# Design review: a minibinder for thiamine diphosphokinase

The binder covers a patch of β-strands and adjoining loops on thiamine diphosphokinase from Alphaproteobacteria, where alanine, leucine and isoleucine side chains lie among polar and acidic ones. All structures and binding changes described here come from a computational model assessing predicted interfaces, and none is measured.

Target sequence: MKFIIIANSLTISKEEIKDIAGEAKIIALDGIANHLLNINIIPHAVVGDFDSIFAETIVNLKKLDVILYRINDQNSTDLDKGICFCKQNGATEIIIINAFGGTRLDHSLMNYRTLKRHYSKQCRIKIKEQQSYLELFTNSTLIISGIPKSNLALLAAPLAATTSQGLEYDMDNHILEFGLSESTSNSLKAEQATIEIAGSAYLIHELNCQVQPI

Starting binder sequence: SLALLRDYLELTGKVLKRIKDPALRREAREFFADLAERAFESGEISADEAFKRVRDFYERRVR

The predicted pose of the binder on its target:
């Protein structure tokens, strides 16, 4: 089951949401629900500690029978809470949007920690930002398909041995280590590549690329 | 520690390079990943035990 989490970072247009939502269930994090109702997007649920959502918005959400899932947990962000809610409700795929560029840089940077914290083979979690997806993989073999020359990057999380075939700059059990070595500005050499990851790494790739773990 | 995990990944990579049979290589990769999770994520086994089991796999199945 596919879920879309809309974070409370910037205002987001109805068109941006519709482009990726399809039949997915929409989960609003806290105060973004104020904006979603204003643009006539009714979420399936609103999740968070509700410190930035207006009382009027709560009243309207209740009238619309929207699930209000309030959690006060000092050790988790609203994004953590949203991901847990999705998984408790049968998520196998979660796409997070509107997570970067808000008023707090620390919240944007926490997105990397969040992906690693919630990694599982049973539920794929991706962050969409502009024209890219960001996803974490641990001990995985990936087939990546796309248009030749499509950009991709691998960033250690915090350590990975990587082996690839079909990238512009192929690796052979190359150690990626956070702060020391990364694989940025890489690309598909042709239409498909295989990447083997032992350890953990973030993959950043263009939207046109399909990533299939095997 | 990260140093031990790096040494582990270097060792398992060298072992995998010596495996020519694709089915055995896949089996080895899954086995080494499981050991890594148990030693460096959950702590169910020690790092030394993970290294030992990789060497045992190499001696019994690869050599």

The 63-residue binder meets this surface with two helices. On helix 1, Leu2 rests on the target's Pro158, Leu5 on Leu159, and Leu9 on Leu159, Ala160, Ala161 and Ala198. Binder Arg6 and Glu10 both lie against target Ile175, while Arg6 and Lys17 form salt bridges with target Glu177 and Asp172, respectively. On helix 2, Arg29 pairs with target Glu196, and Ala33 touches Asn139. Throughout, three-digit positions belong to the target.

## K17R

In complex with the target, K17R is predicted to be an affinity-neutral change. Arginine makes the same salt bridge from helix 1 to target Asp172 as lysine, so either positive side chain seems to serve. The starting design stays in place.

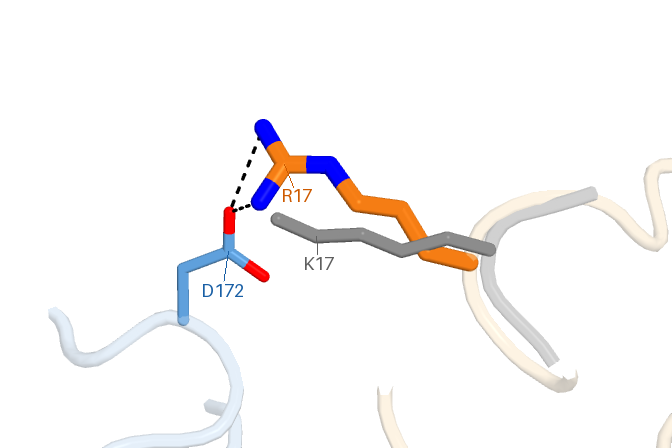
K17R beside target Asp172, with the old side chain in gray, the new one in orange and the target residue in blue. In every panel, a dashed line is a polar contact in that particular model; the discussion ignores those that don't recur across predictions.

## K17L

In silico, the K17L variant's affinity declines relative to the starting design. Leucine has no charge to pair with target Asp172, a plausible cause, although the variant cannot be placed reliably on the target. Lys17 stays.

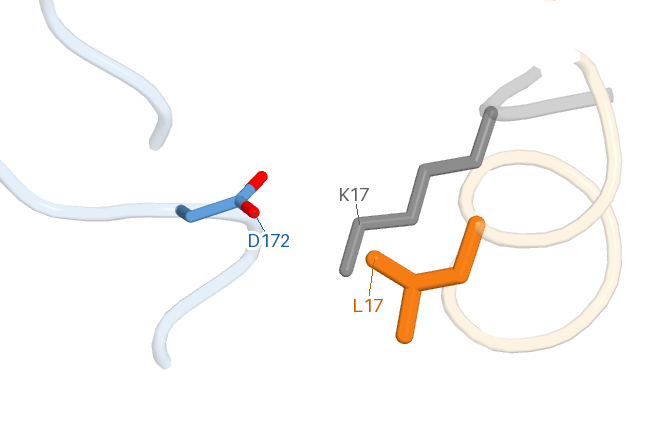
K17L, shown with target Asp172.

## G13E and K17E

This variant is predicted to bind far less tightly than the starting design and is set aside. Gly13, on helix 1, originally just grazes target Asn173, and the new contacts are uncertain. Glu17 may repel Asp172, and Glu13 may crowd the interface, but their effects cannot be separated.

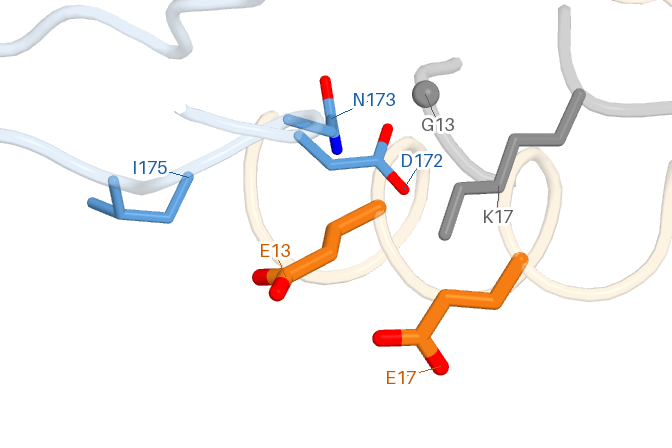
G13E and K17E, with target Asp172, Asn173 and Ile175.

## L16K

L16K is modelled as an affinity-enhancing change. Leu16, on helix 1, has no consistent partner on the target, whereas lysine forms a salt bridge with Glu196. Its long, positively charged side chain appears to put an idle position to use. L16K is carried forward into the best design so far.

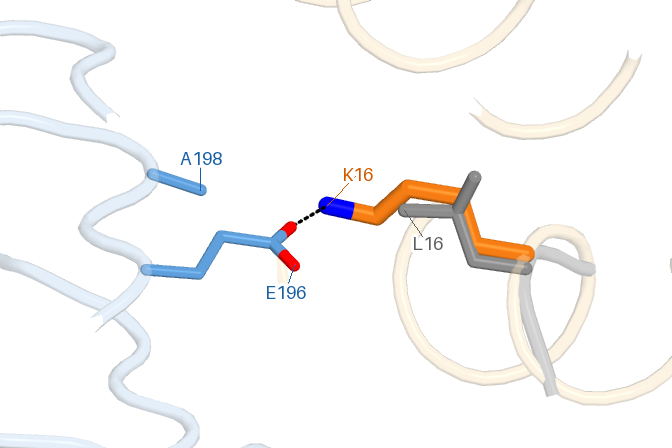
L16K, with target Glu196 and Ala198.

## L5F and G13Q

Computed affinity falls steeply relative to the best design so far, and neither change is kept. On helix 1, Phe5 retains leucine's contact with target Leu159 and adds Gly199, while Gln13 presses against Ala161 and Asn173. However, binder Leu9 loses both its contact with Ala161 and its backbone hydrogen bond to Asn173. Added bulk at one or both positions may be displacing the helix, so that new contacts come at the expense of existing ones.

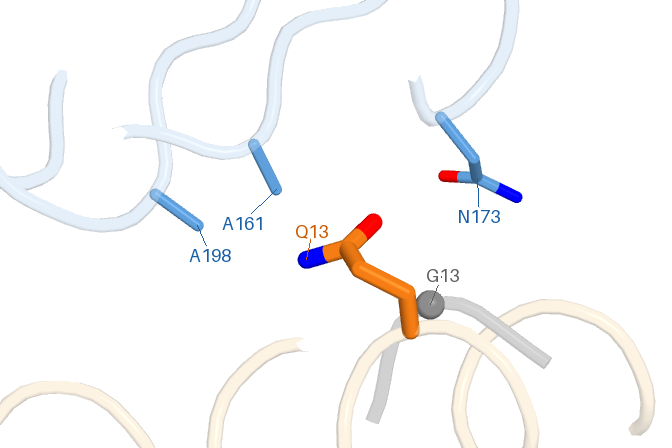
G13Q, with target Ala161, Asn173 and Ala198.

## L5Y and R6Q

The variant is expected to bind much more weakly than the best design so far and is dropped. No dependable bound structure emerges. Glutamine cannot reproduce the salt bridge from Arg6 to target Glu177, and tyrosine may fit Leu159 less well than leucine does. Either or both could be responsible.

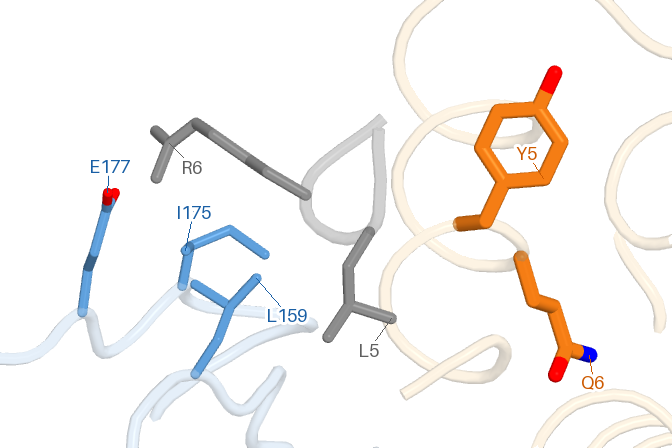
L5Y and R6Q laid onto the earlier design's pose, with target Leu159, Ile175 and Glu177.

## L9Y and E10T

Together, these changes are predicted to be affinity-neutral. Tyr9 keeps leucine's contacts with target Leu159, Ala161 and Ala198, along with the backbone hydrogen bond to Asn173. It gives up Ala160 but reaches Gly199 and hydrogen-bonds to that residue's backbone. Thr10 loses glutamate's contact with Ile175 and only brushes Asn173, while binder Leu2 gains Leu159. The gains and losses may cancel, and neither change is adopted.

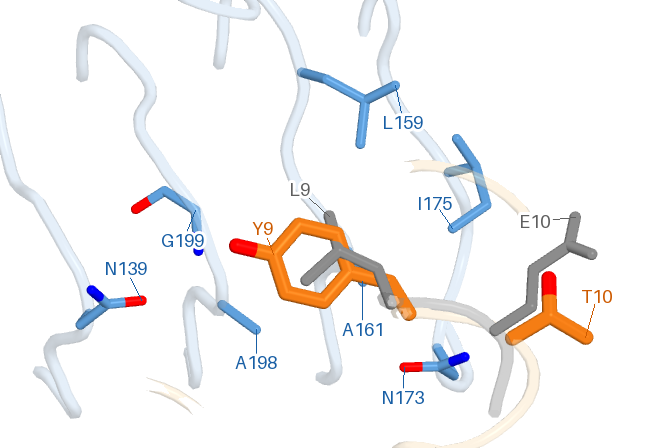
L9Y and E10T, with target residues including Leu159, Ala161, Asn173, Ile175 and Gly199.

## E10K and A33V

Modelled affinity declines relative to the best design so far, so both changes are left behind. Lys10 still lies against target Ile175, and Val33 on helix 2 still meets Asn139, but binder Arg6 loses its contact with Ile175. A new positive charge one helical turn away might disturb Arg6, though the bulkier valine could also contribute to the decline.

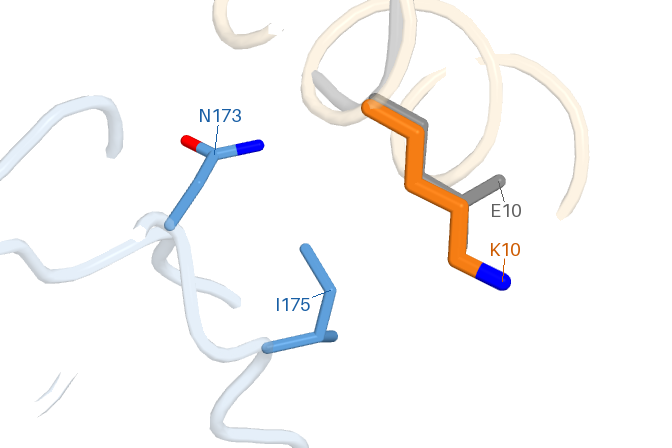
E10K, with target Asn173 and Ile175.

## R6K

The R6K variant is predicted to bind about as tightly as the best design so far. Lysine preserves the salt bridge to target Glu177 and the contact with Ile175, and also touches Leu159. A positive tip on a long aliphatic stem, common to both residues, seems to be what matters. Arg6 is retained.

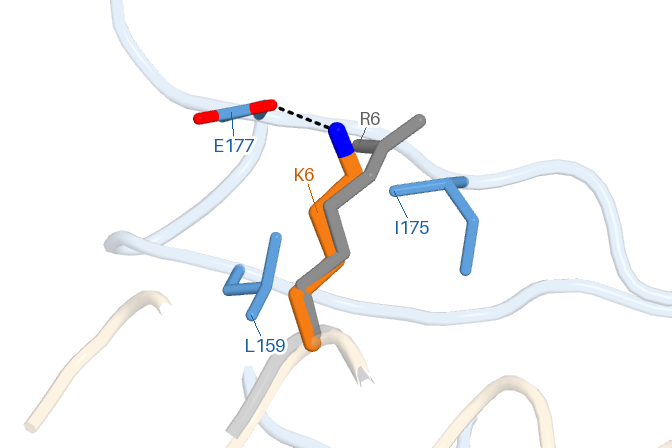
R6K, with target Leu159, Ile175 and Glu177.

## L9T

L9T is computed to be a strongly affinity-reducing change and is discarded. Leu9 spans target Leu159, Ala160, Ala161 and Ala198, whereas the threonine variant has no well-defined placement. A short, polar, β-branched residue probably covers this nonpolar patch poorly and is less suited to a helix. That reading fits the earlier tolerance of the larger tyrosine.

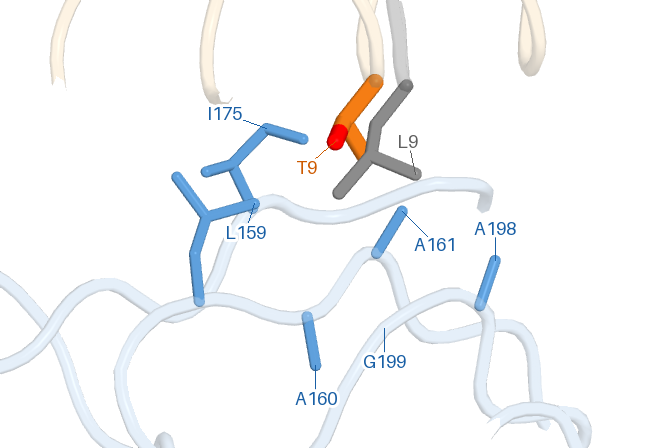
L9T, with target residues including Leu159, Ala160, Ala161 and Ala198.

## G13L

In silico, affinity drops far below that of the best design so far. Glycine makes only glancing contact with target Asn173, yet with leucine the model finds no convincing bound arrangement. Glycine's value may lie in its lack of a side chain, which would let helix 1 approach closely. Gly13 stays.

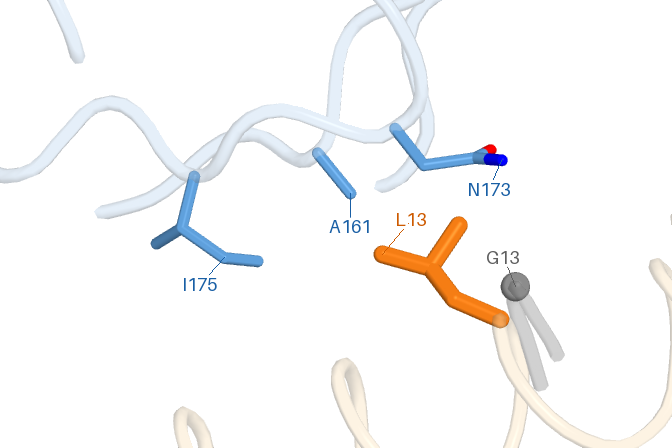
G13L, with target Ala161, Asn173 and Ile175.

## R6L and K16S

This variant is predicted to bind far less tightly than the best design so far and is not kept. It removes the positive charges that pair with target Glu177 and Glu196. Losing those salt bridges is a likely explanation, but the bound structure is uncertain, as is each change's share of the loss.

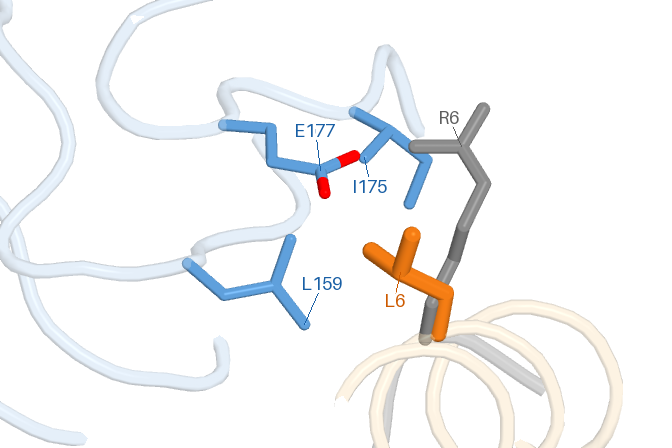
R6L laid onto the earlier design's pose, with target Leu159, Ile175 and Glu177.

## K17R and R29F

In the modelled complex, this pair is affinity-enhancing. Arg17 maintains the salt bridge to target Asp172. In the preceding design, Arg29 on helix 2 only leans on Glu196, without its original salt bridge. Phe29 spreads across Asn139, Ser140, Glu196, Ile197 and Ala198, and binder Arg25 gains a salt bridge to Glu196.

Because K17R alone is neutral in the starting design, R29F is the likelier source of the gain, perhaps because its flat ring covers more of the strand surface. Both changes are carried forward.

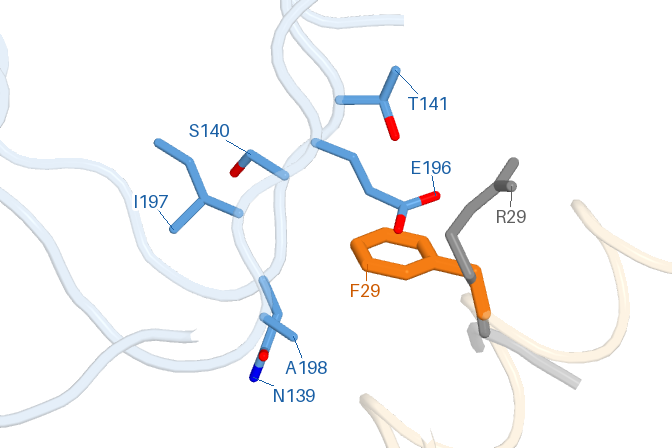
R29F, with target Asn139, Ser140, Thr141, Glu196, Ile197 and Ala198.

## R25Y and A36S

Predicted affinity improves over the best design so far, and both helix 2 changes are kept. Tyr25 replaces arginine's salt bridge to target Glu196 with a hydrogen bond and packing against the same residue. This may suit a glutamate that already has binder Lys16 as a charge partner. Neither alanine nor serine at position 36 contacts the target consistently, but an indirect contribution remains possible, so the gain belongs to the pair.

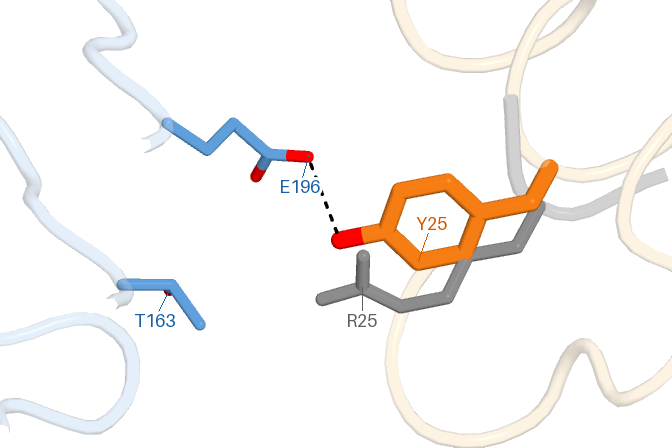
R25Y, with target Thr163 and Glu196.

## E10R

The E10R variant is expected to bind about as tightly as the best design so far. Arginine rests on target Ile175 just as glutamate does, which suggests that this contact depends more on the side chain's aliphatic stem than on its charge. Glu10 remains.

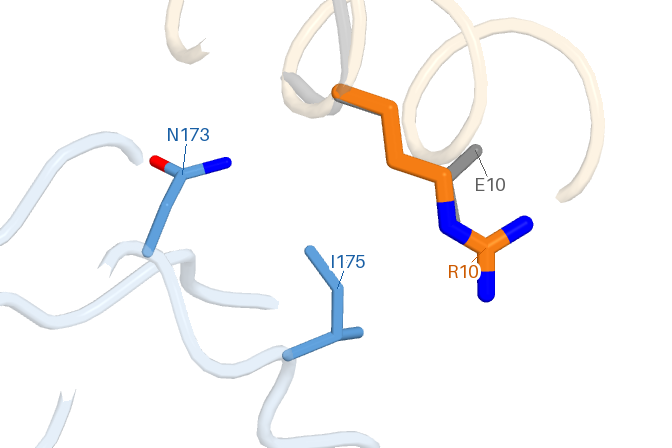
E10R, with target Asn173 and Ile175.

## G13R

G13R is predicted to be a sharply affinity-reducing change and is not adopted. Arg13 lies against target Asn173, which glycine only skims, and binder Leu2 gains contact with Leu159. However, the backbone hydrogen bond from binder Leu9 to Asn173 disappears, as in the variant containing G13Q. This again suggests that a bulky residue at position 13 unseats helix 1.

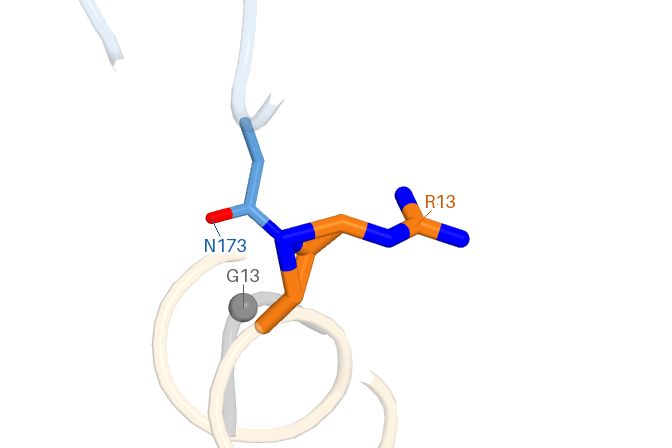
G13R, with target Asn173.

## The final design

The best design overall carries L16K, K17R, R25Y, R29F and A36S. It is predicted to bind far better than the starting design, and its interface is modelled with confidence.

Final binder sequence: SLALLRDYLELTGKVKRRIKDPALYREAFEFFADLSERAFESGEISADEAFKRVRDFYERRVR

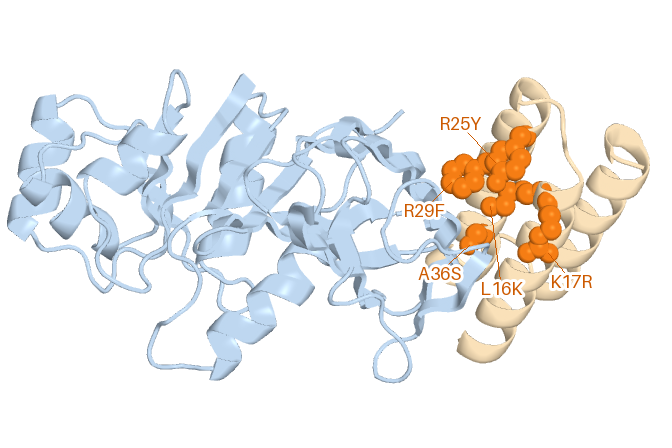
The whole final complex, with the target in pale blue, the binder in pale orange and the side chains that differ from the start as orange spheres.

## What this target wants from a binder

On helix 1, the predictions favor nonpolar coverage of target Leu159, Ala160, Ala161 and Ala198, supplied by Leu9 with Leu5 alongside. Tyrosine at position 9 is tolerated, at least together with E10T. Glycine is favored at position 13, probably because it leaves room for the backbone hydrogen bond between Leu9 and target Asn173.

They also favor positive side chains at binder positions 6, 16 and 17, facing target Glu177, Glu196 and Asp172, respectively. Lysine and arginine serve about equally at 6 and 17, while position 10 accepts glutamate or arginine against Ile175.

On helix 2, the preferred arrangement has Phe29 lying across the strands and Tyr25 hydrogen-bonded to target Glu196, although neither is tested alone. Binder Ala33 and Glu37 complete the interface at target Asn139, through packing and a hydrogen bond, respectively.

The predictions argue against bulky residues at position 13, a small polar residue at position 9, and removing or reversing the positive charges that face the target's acidic residues. Aromatics at position 5 and the pairing of E10K with A33V also merit caution, though that evidence comes only from combined changes.